Nanobody design against archaeal RNA polymerase subunit Rpo6

The target is Rpo6, a subunit of the archaeal DNA-directed RNA polymerase, with the sequence: MKIGPPWLTRFERARIIGIRALQISLGAPVLIQVSEELSDPITIAEKELELGLLPIIVVRWTPEGKIQEIPIKYLKLRPQL

The starting binder is a nanobody (VHH), numbered here sequentially along its chain: QVQLQESGGGLVQAGGSLRLSCAASGNIDGIVVTGWYRQAPGKERELVAGISSVGMTLYADSVKGRFTISRDNAKNTVYLQMNSLKPEDTAVYYCAVKKRRSAGSRGLRSYWGQGTQVTVSS

A model of the two together, with the target as the first chain:
């Protein structure tokens, strides 16, 4: 049983991109080919997320205090609207 | 032309605490991240903690829960509070900032401090 929608929420997405961009800015190896035009850490993080390359676990919880850890590969990147 | 001055290192017993400071001066406009790195003898330099200009923080797994990075914008100083120190934390600690190169560029340029020794005895 999963908490929340079957897709990555916009707040979860923004947090993931922000954290990954910070890692890249601080010297973490990038997971995609970069070019002269693709050197911005935020843009790199967005591409890594879109390509499904980030091994991230999303943590969600309910008001009752239940916690679920969801590997990002089980979440769609956009809502089914 | 950013100058970084680290301070606060020294010798401390295991379980003790130290607070490192990294004071930035010179042309500090455009700094986007500040990081603390460490290098023990015979080992590669590793990231310990980082803080962005908007306050997002990142920690190495080995220091989570023990170390806290913070920023005082009025003093242009970034701190690393190191609690519950272990002998394996012994290293030279370096401060580095990442700054936008210039107008129209998204690339970052790194500026490094000279390092401060932290020694944790058992």
């Amino acid at each position: 049983m999963k908490i929340g929608p079957p897709w990555l929420t916009r707040f979860e997405r923004a947090r993931i991109i922000g954290i990954r961009a910070l890692q890249i800015s601080l010297g973490a190896p990038v997971l995609i080919q970069v070019s002269e035009e693709l050197s911005d850490p935020i843009t790199i993080a967005e591409k890594e997320l879109e390509l499904g390359l980030l091994p991230i676990i999303v943590v969600r919880w309910t008001p009752e205090g239940k916690i679920q850890e969801i590997p990002i590969k089980y979440l769609k990147l956009r809502p089914q609207l | 032309q950013v100058q970084l001055q680290e301070s606060g290192g020294g010798l401390v017993q295991a379980g003790g605490s130290l607070r490192l400071s990294c004071a930035a001066s010179g042309n500090i406009d455009g700094i986007v991240v500040t990081g603390w790195y460490r290098q023990a003898p015979g080992k590669e330099r590793e990231l310990v903690a980082g803080i962005s200009s908007v306050g997002m923080t990142l920690y190495a797994d080995s220091v989570k829960g023990r170390f806290t990075i913070s920023r005082d914008n009025a003093k242009n100083t970034v701190y690393l509070q190191m609690n519950s120190l272990k002998p394996e934390d012994t290293a030279v600690y370096y401060c580095a900032v990442k700054k936008r190169r210039s107008a129209g560029s998204r690339g970052l340029r790194s500026y490094w401090g000279q390092g401060t020794q932290v020694t944790v005895s058992s």

The site on the target is mostly helical. It takes in Ala14, Arg15, Gly18, Ile19, Leu22, Gln23, Ser25, Leu26 and Pro41 in helices, with Ser39 and Asp40 in a loop. All structures and outcomes here are computed predictions, with no measured affinities behind them. The model cannot place the starting nanobody on the target with confidence. Each variant is built on the best design so far and compared with it, and mutations always refer to the nanobody.

G107R, in CDR3, leaves predicted binding about where it was. It replaces a flexible glycine with a long, positively charged side chain, but the nanobody has no reliable placement before or after, so there are no contacts to interpret. The starting design stays.

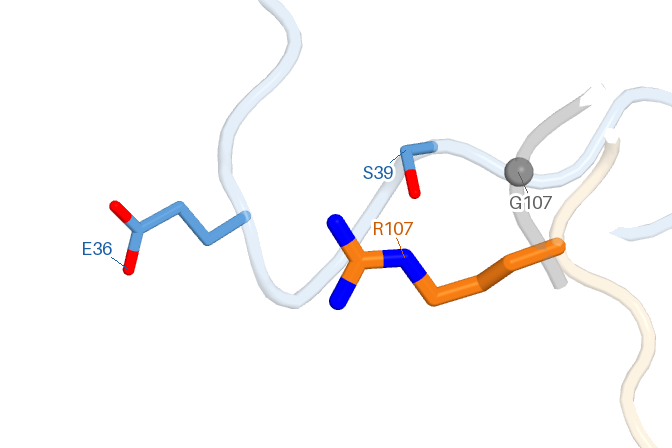
G107R near target Glu36 and Ser39, with the old side chain in gray, the new one in orange and the target's residues in blue. Here and below, any dashes link polar atoms that lie close in one sampled model; only those that persist from model to model count as bonds in the text.

R106Y, one position earlier in CDR3, is likewise level with the starting design by the score. Trading a positive charge for an aromatic ring does not settle the nanobody on the target, and the mutation is dropped.

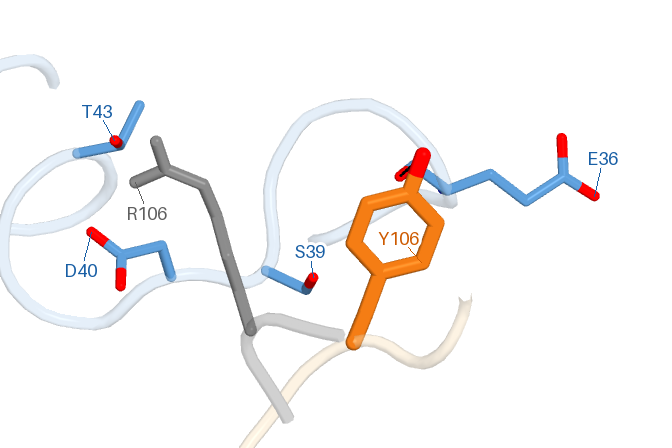
R106Y with target Glu36, Ser39, Asp40 and Thr43.

M56F+L58I, both in CDR2, gives a better predicted binder. Where there was no dependable binding mode, Phe56 now lies against target Arg15, Gly18 and Ile19, and Ile58 rests on target Leu22 and Gln23. A glycine in a helix leaves a shallow space that a flat ring can cover, with neighboring side chains as its walls. Isoleucine is as nonpolar as leucine but branches closer to the backbone, which may suit the surface around Leu22. Neither mutation is tested alone, so the credit belongs to the pair, and this becomes the best design so far.

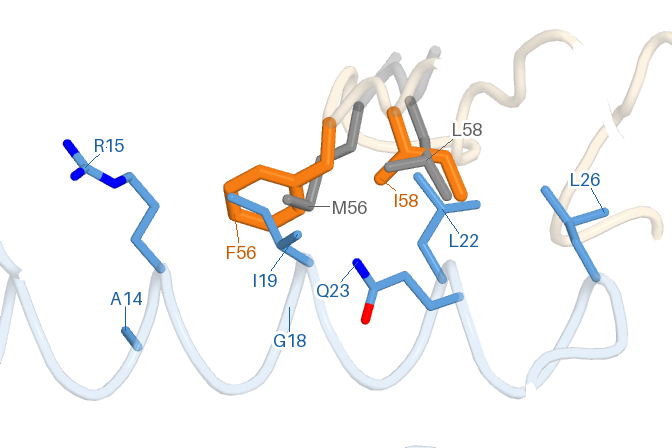
M56F+L58I with target Ala14, Arg15, Gly18, Ile19, Leu22, Gln23 and Leu26.

G50A, in CDR2, is a large predicted loss. Gly50 only grazes target Leu22 and Leu26, yet with alanine there the model can no longer place the nanobody confidently. The likely reason is that the absence of a side chain lets these leucines come close, leaving no room for even a methyl group. Gly50 is kept.

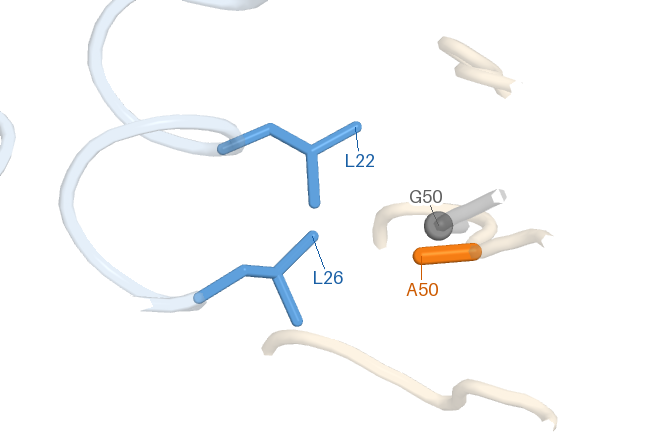
G50A beside target Leu22 and Leu26.

I51L, next along CDR2, makes no real difference to predicted binding. Both side chains just brush target Leu22, so this exchange of isomers changes little locally. Elsewhere, the nanobody's Lys98 loses its contact with target Ser25 and Leu26, at no evident cost. Ile51 stays.

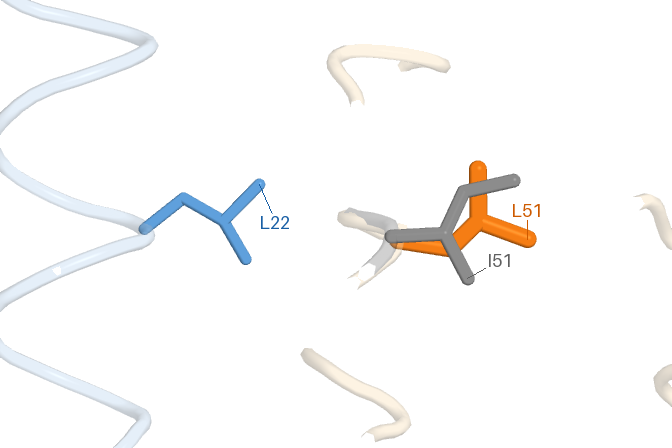
I51L beside target Leu22.

F56Y+R106A, spanning CDR2 and CDR3, is a poorer predicted binder. Phe56 had covered target Arg15, Gly18 and Ile19, and Arg106 had formed a hydrogen bond to the backbone of target Glu36. The variant has no reliable placement. Tyrosine adds a hydroxyl that may lack room or a partner on that patch, while alanine removes the arginine's hydrogen-bonding group. Either could be responsible, and neither is kept.

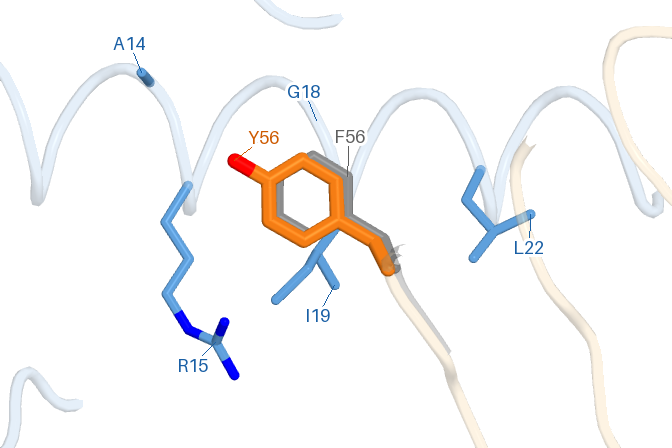
F56Y, from F56Y+R106A, with target Ala14, Arg15, Gly18, Ile19 and Leu22.

T34S+S52I, in CDR1 and CDR2, is far less likely to bind, by the model. Thr34 had been at the edge of target Leu26, and Ser52 had sat directly against target Leu22. After the change the binding mode is uncertain. Isoleucine might seem a natural partner for leucine, but it is much bulkier than serine and may not fit a space that is already filled. The loss of threonine's methyl group could also contribute. Both mutations are discarded.

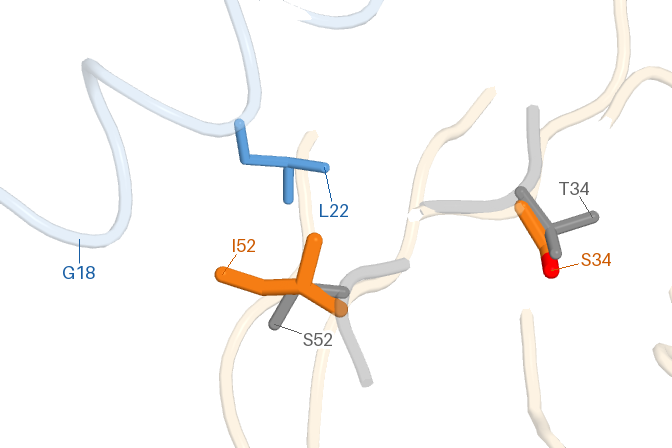
T34S+S52I laid onto the earlier design's pose, with target Gly18 and Leu22.

L108F, in CDR3, is expected to hurt. Leu108 nestles against target Ser25 and Pro41, whereas the phenylalanine variant cannot be positioned with confidence. Both residues are hydrophobic, so shape is the probable problem: a broad, rigid ring may not fit where leucine's branched tip does. Leu108 is retained.

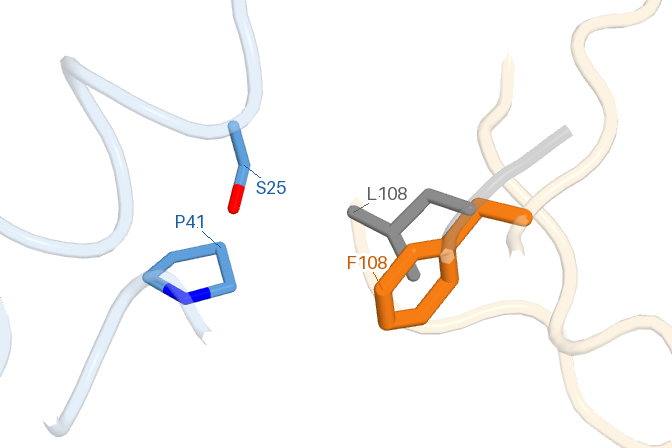
L108F with target Ser25 and Pro41.

I51M+I58M, both in CDR2, is far inferior by the score. Ile51 had made only glancing contact with target Leu22, while Ile58 had pressed against Leu22 and Gln23, and the methionines leave no dependable arrangement. A longer, more flexible side chain may fill these spaces less well. The closer contact at 58 and the earlier tolerance of leucine at 51 make I58M the stronger suspect, but the pair does not establish that. Both isoleucines remain.

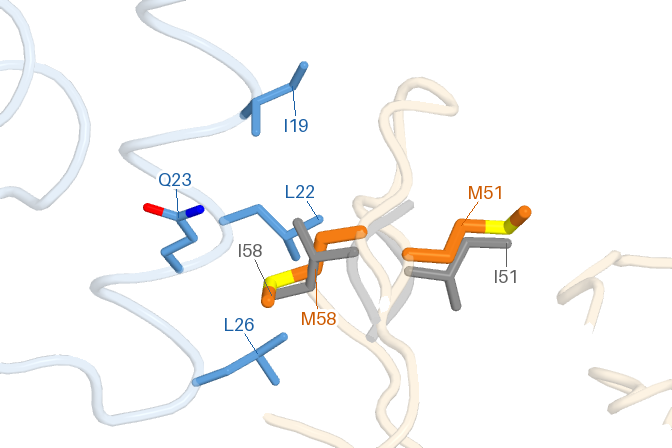
I51M+I58M with target Ile19, Leu22, Gln23 and Leu26.

R106G+G107R, which moves the arginine one place along CDR3, is a predicted gain. Arg106 had hydrogen-bonded to the backbone of target Glu36, and Gly107 had no consistent contact. Now Arg107 forms a salt bridge with Glu36, and Gly106 skims target Ser39, Asp40 and Pro41. Pairing opposite charges suits this acidic stretch, and glycine may let the loop lie close to it. G107R alone did nothing for the starting design, but that design also lacked the CDR2 mutations, so the two contributions cannot be separated. The pair is carried forward in the new best design so far.

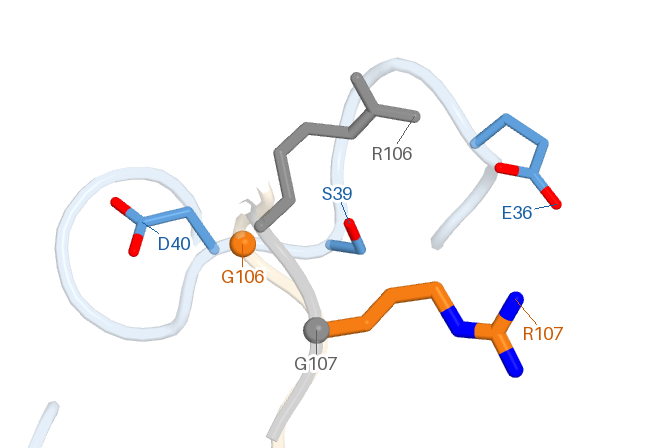
R106G+G107R with target Glu36, Ser39 and Asp40.

V33W, in CDR1, makes a much poorer predicted binder. Val33 sits against target Leu22, Ser25 and Leu26, in the middle of the site, and with tryptophan the model loses confidence in the placement. The large double ring probably holds the nanobody off the helix instead of adding useful nonpolar contact. It is not adopted.

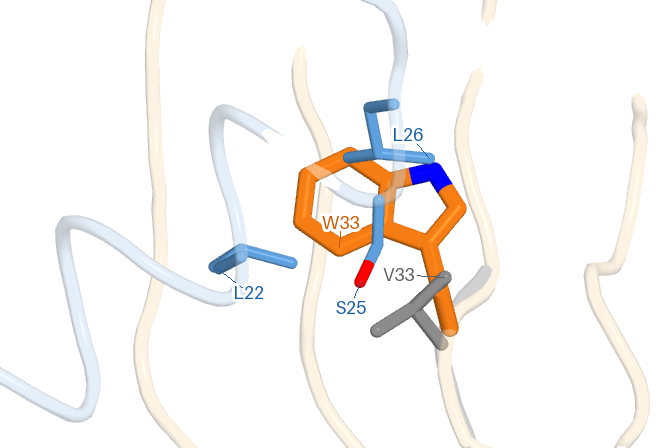
V33W laid onto the earlier design's pose, with target Leu22, Ser25 and Leu26.

G50S+L108Y, in CDR2 and CDR3, is expected to hurt badly. The nanobody shifts to a different pose. Position 50 leaves target Leu22 and Leu26 for light contact with Leu38 and Ser39, and position 108 leaves target Ser25 and only brushes Ile42, Thr43 and Glu46. The mutations echo the earlier G50A and L108F, each unfavorable alone, so added bulk at either position could have displaced the binder. Neither is kept.

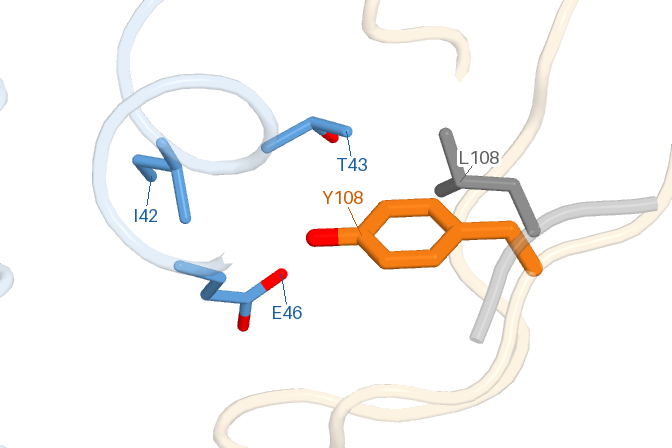
L108Y, from G50S+L108Y, with target Ile42, Thr43 and Glu46 and the old binder laid onto the new pose.

I58Y, in CDR2, is a large loss in predicted binding. Ile58's fit against target Leu22 and Gln23 gives way to an uncertain placement. This single mutation shows that position 58 is sensitive, and it suggests that the spot suits a compact aliphatic side chain better than a long ring with a polar tip. Ile58 stays.

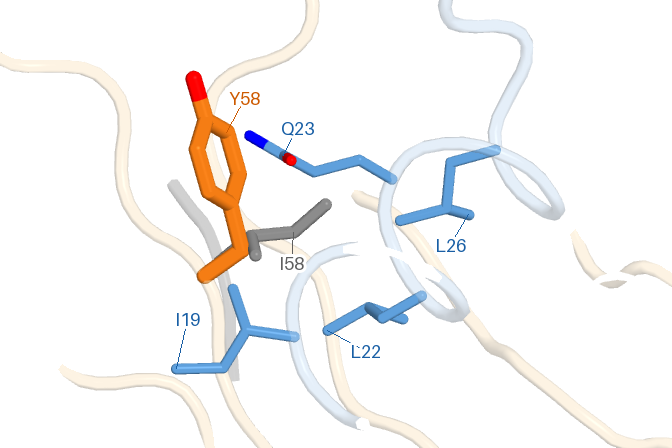
I58Y with target Ile19, Leu22, Gln23 and Leu26.

G106H, in CDR3, leaves the nanobody much less likely to bind, by the model. Gly106 had lightly touched target Ser39, Asp40 and Pro41. Histidine makes firmer contact with Asp40, but the nanobody's Leu108 comes away from target Ser25. With arginine at 107, the loop may need glycine's small size or backbone freedom to keep Leu108 seated. A closer contact at one position can cost another nearby, and Gly106 is retained.

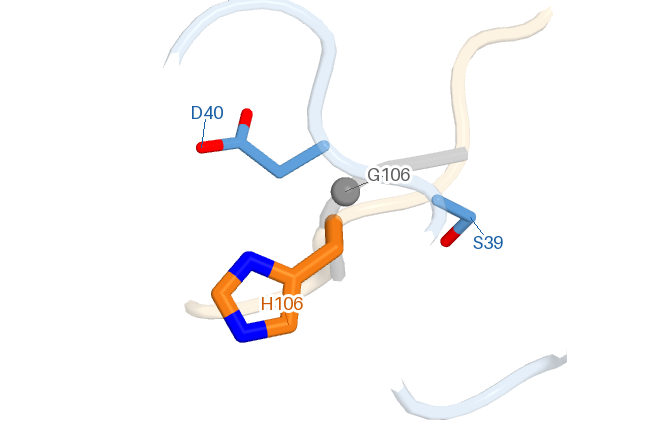
G106H with target Ser39 and Asp40.

G50R+L108I, in CDR2 and CDR3, is far inferior by the score. Gly50 had lain just beside target Leu22 and Leu26, with Leu108 against Ser25, and the variant has no trustworthy binding mode. Arginine brings bulk and charge to a nonpolar spot where even alanine was disfavored, which could explain the result. The effect of L108I alone remains unknown, and both are dropped.

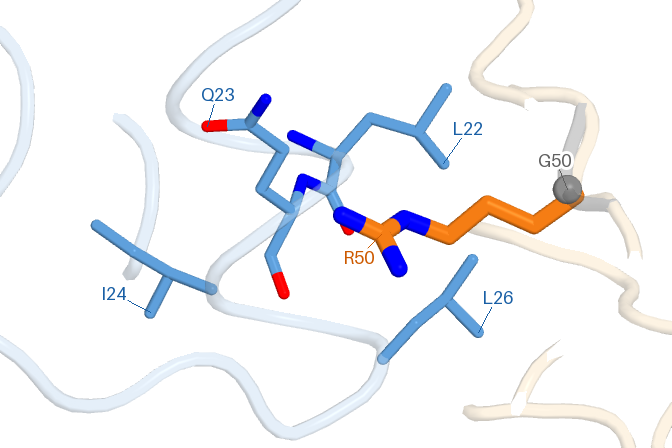
G50R, from G50R+L108I, laid onto the earlier design's pose, with target Leu22, Gln23, Ile24 and Leu26.

V33A, in CDR1, is expected to help. Val33 had contacted target Leu22, Ser25 and Leu26, while Ala33 keeps only Leu26. Elsewhere, the nanobody's Leu108 regains the contact with target Pro41 that it had before the arginine moved. Together with the tryptophan result, this suggests that position 33 is cramped and that a smaller side chain lets the surrounding interface settle. This becomes the best design so far.

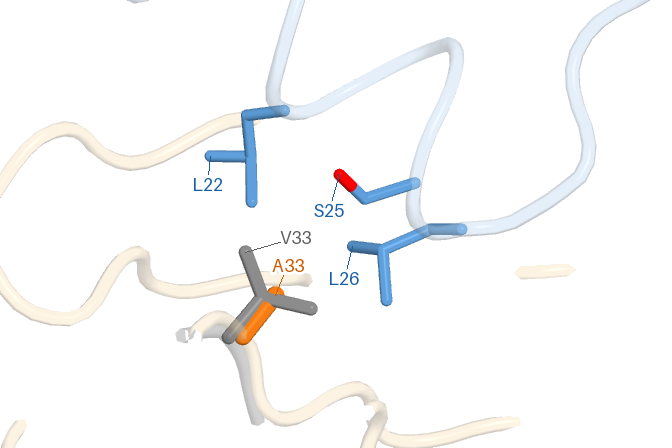
V33A with target Leu22, Ser25 and Leu26.

G35N, also in CDR1, is a much poorer predicted binder. Gly35 just reaches target Leu26, and with asparagine the nanobody can no longer be placed reliably. The polar amide probably crowds the space that Leu26 occupies, much as side chains at position 50 appear to. Gly35 is kept.

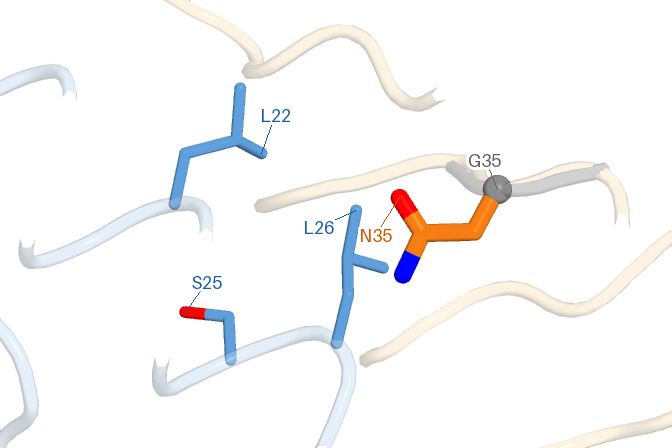
G35N laid onto the earlier design's pose, with target Leu22, Ser25 and Leu26.

The best design overall carries V33A+M56F+L58I+R106G+G107R. It is a far better predicted binder than the start, although its modelled interface is only moderately confident. Its sequence is: QVQLQESGGGLVQAGGSLRLSCAASGNIDGIVATGWYRQAPGKERELVAGISSVGFTIYADSVKGRFTISRDNAKNTVYLQMNSLKPEDTAVYYCAVKKRRSAGSGRLRSYWGQGTQVTVSS

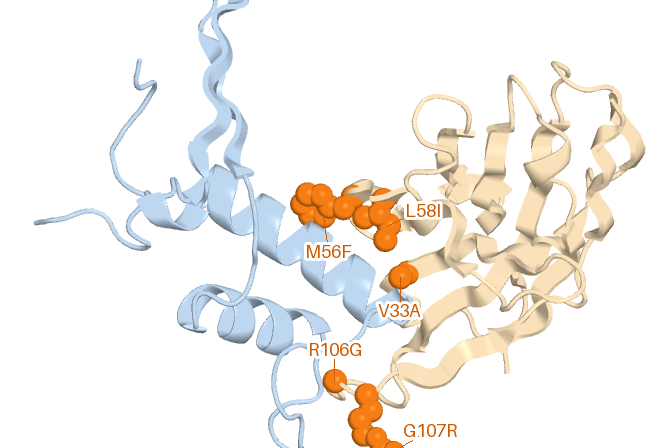
The whole final complex, with the target in pale blue, the binder in pale orange and the side chains that differ from the start as orange spheres.

The predictions favor a close, largely nonpolar fit along the target helix from Arg15 to Leu26. Target Leu26 is surrounded by the nanobody's Ala33, Leu47, Ile58 and Lys98, and its backbone forms a hydrogen bond with framework Tyr37. Further along the helix, the favored arrangement has a plain aromatic ring, Phe56, over target Arg15, Gly18 and Ile19, a compact branched Ile58 on Leu22 and Gln23, and a small Ser52 against Leu22. In CDR3, Lys98 and Leu108 meet target Ser25, and Leu108 also reaches Pro41.

At the acidic edge of the site, the predictions favor positive charge on a loop that keeps glycine at 106. The nanobody's Arg100 forms a salt bridge with target Asp40 in the final model. Arg107 pairs with target Glu36 when first introduced alongside Gly106, but that bridge is not among the final model's main contacts, so it is less certain.

What the predictions most consistently disfavor is extra bulk facing target Leu22, Ser25 and Leu26. They favor alanine at nanobody position 33 and glycine at 35 and 50, and they count against aromatic rings at 33, 58 and 108. Against this target, the positions that leave room for its leucines appear to matter as much as those that grip them.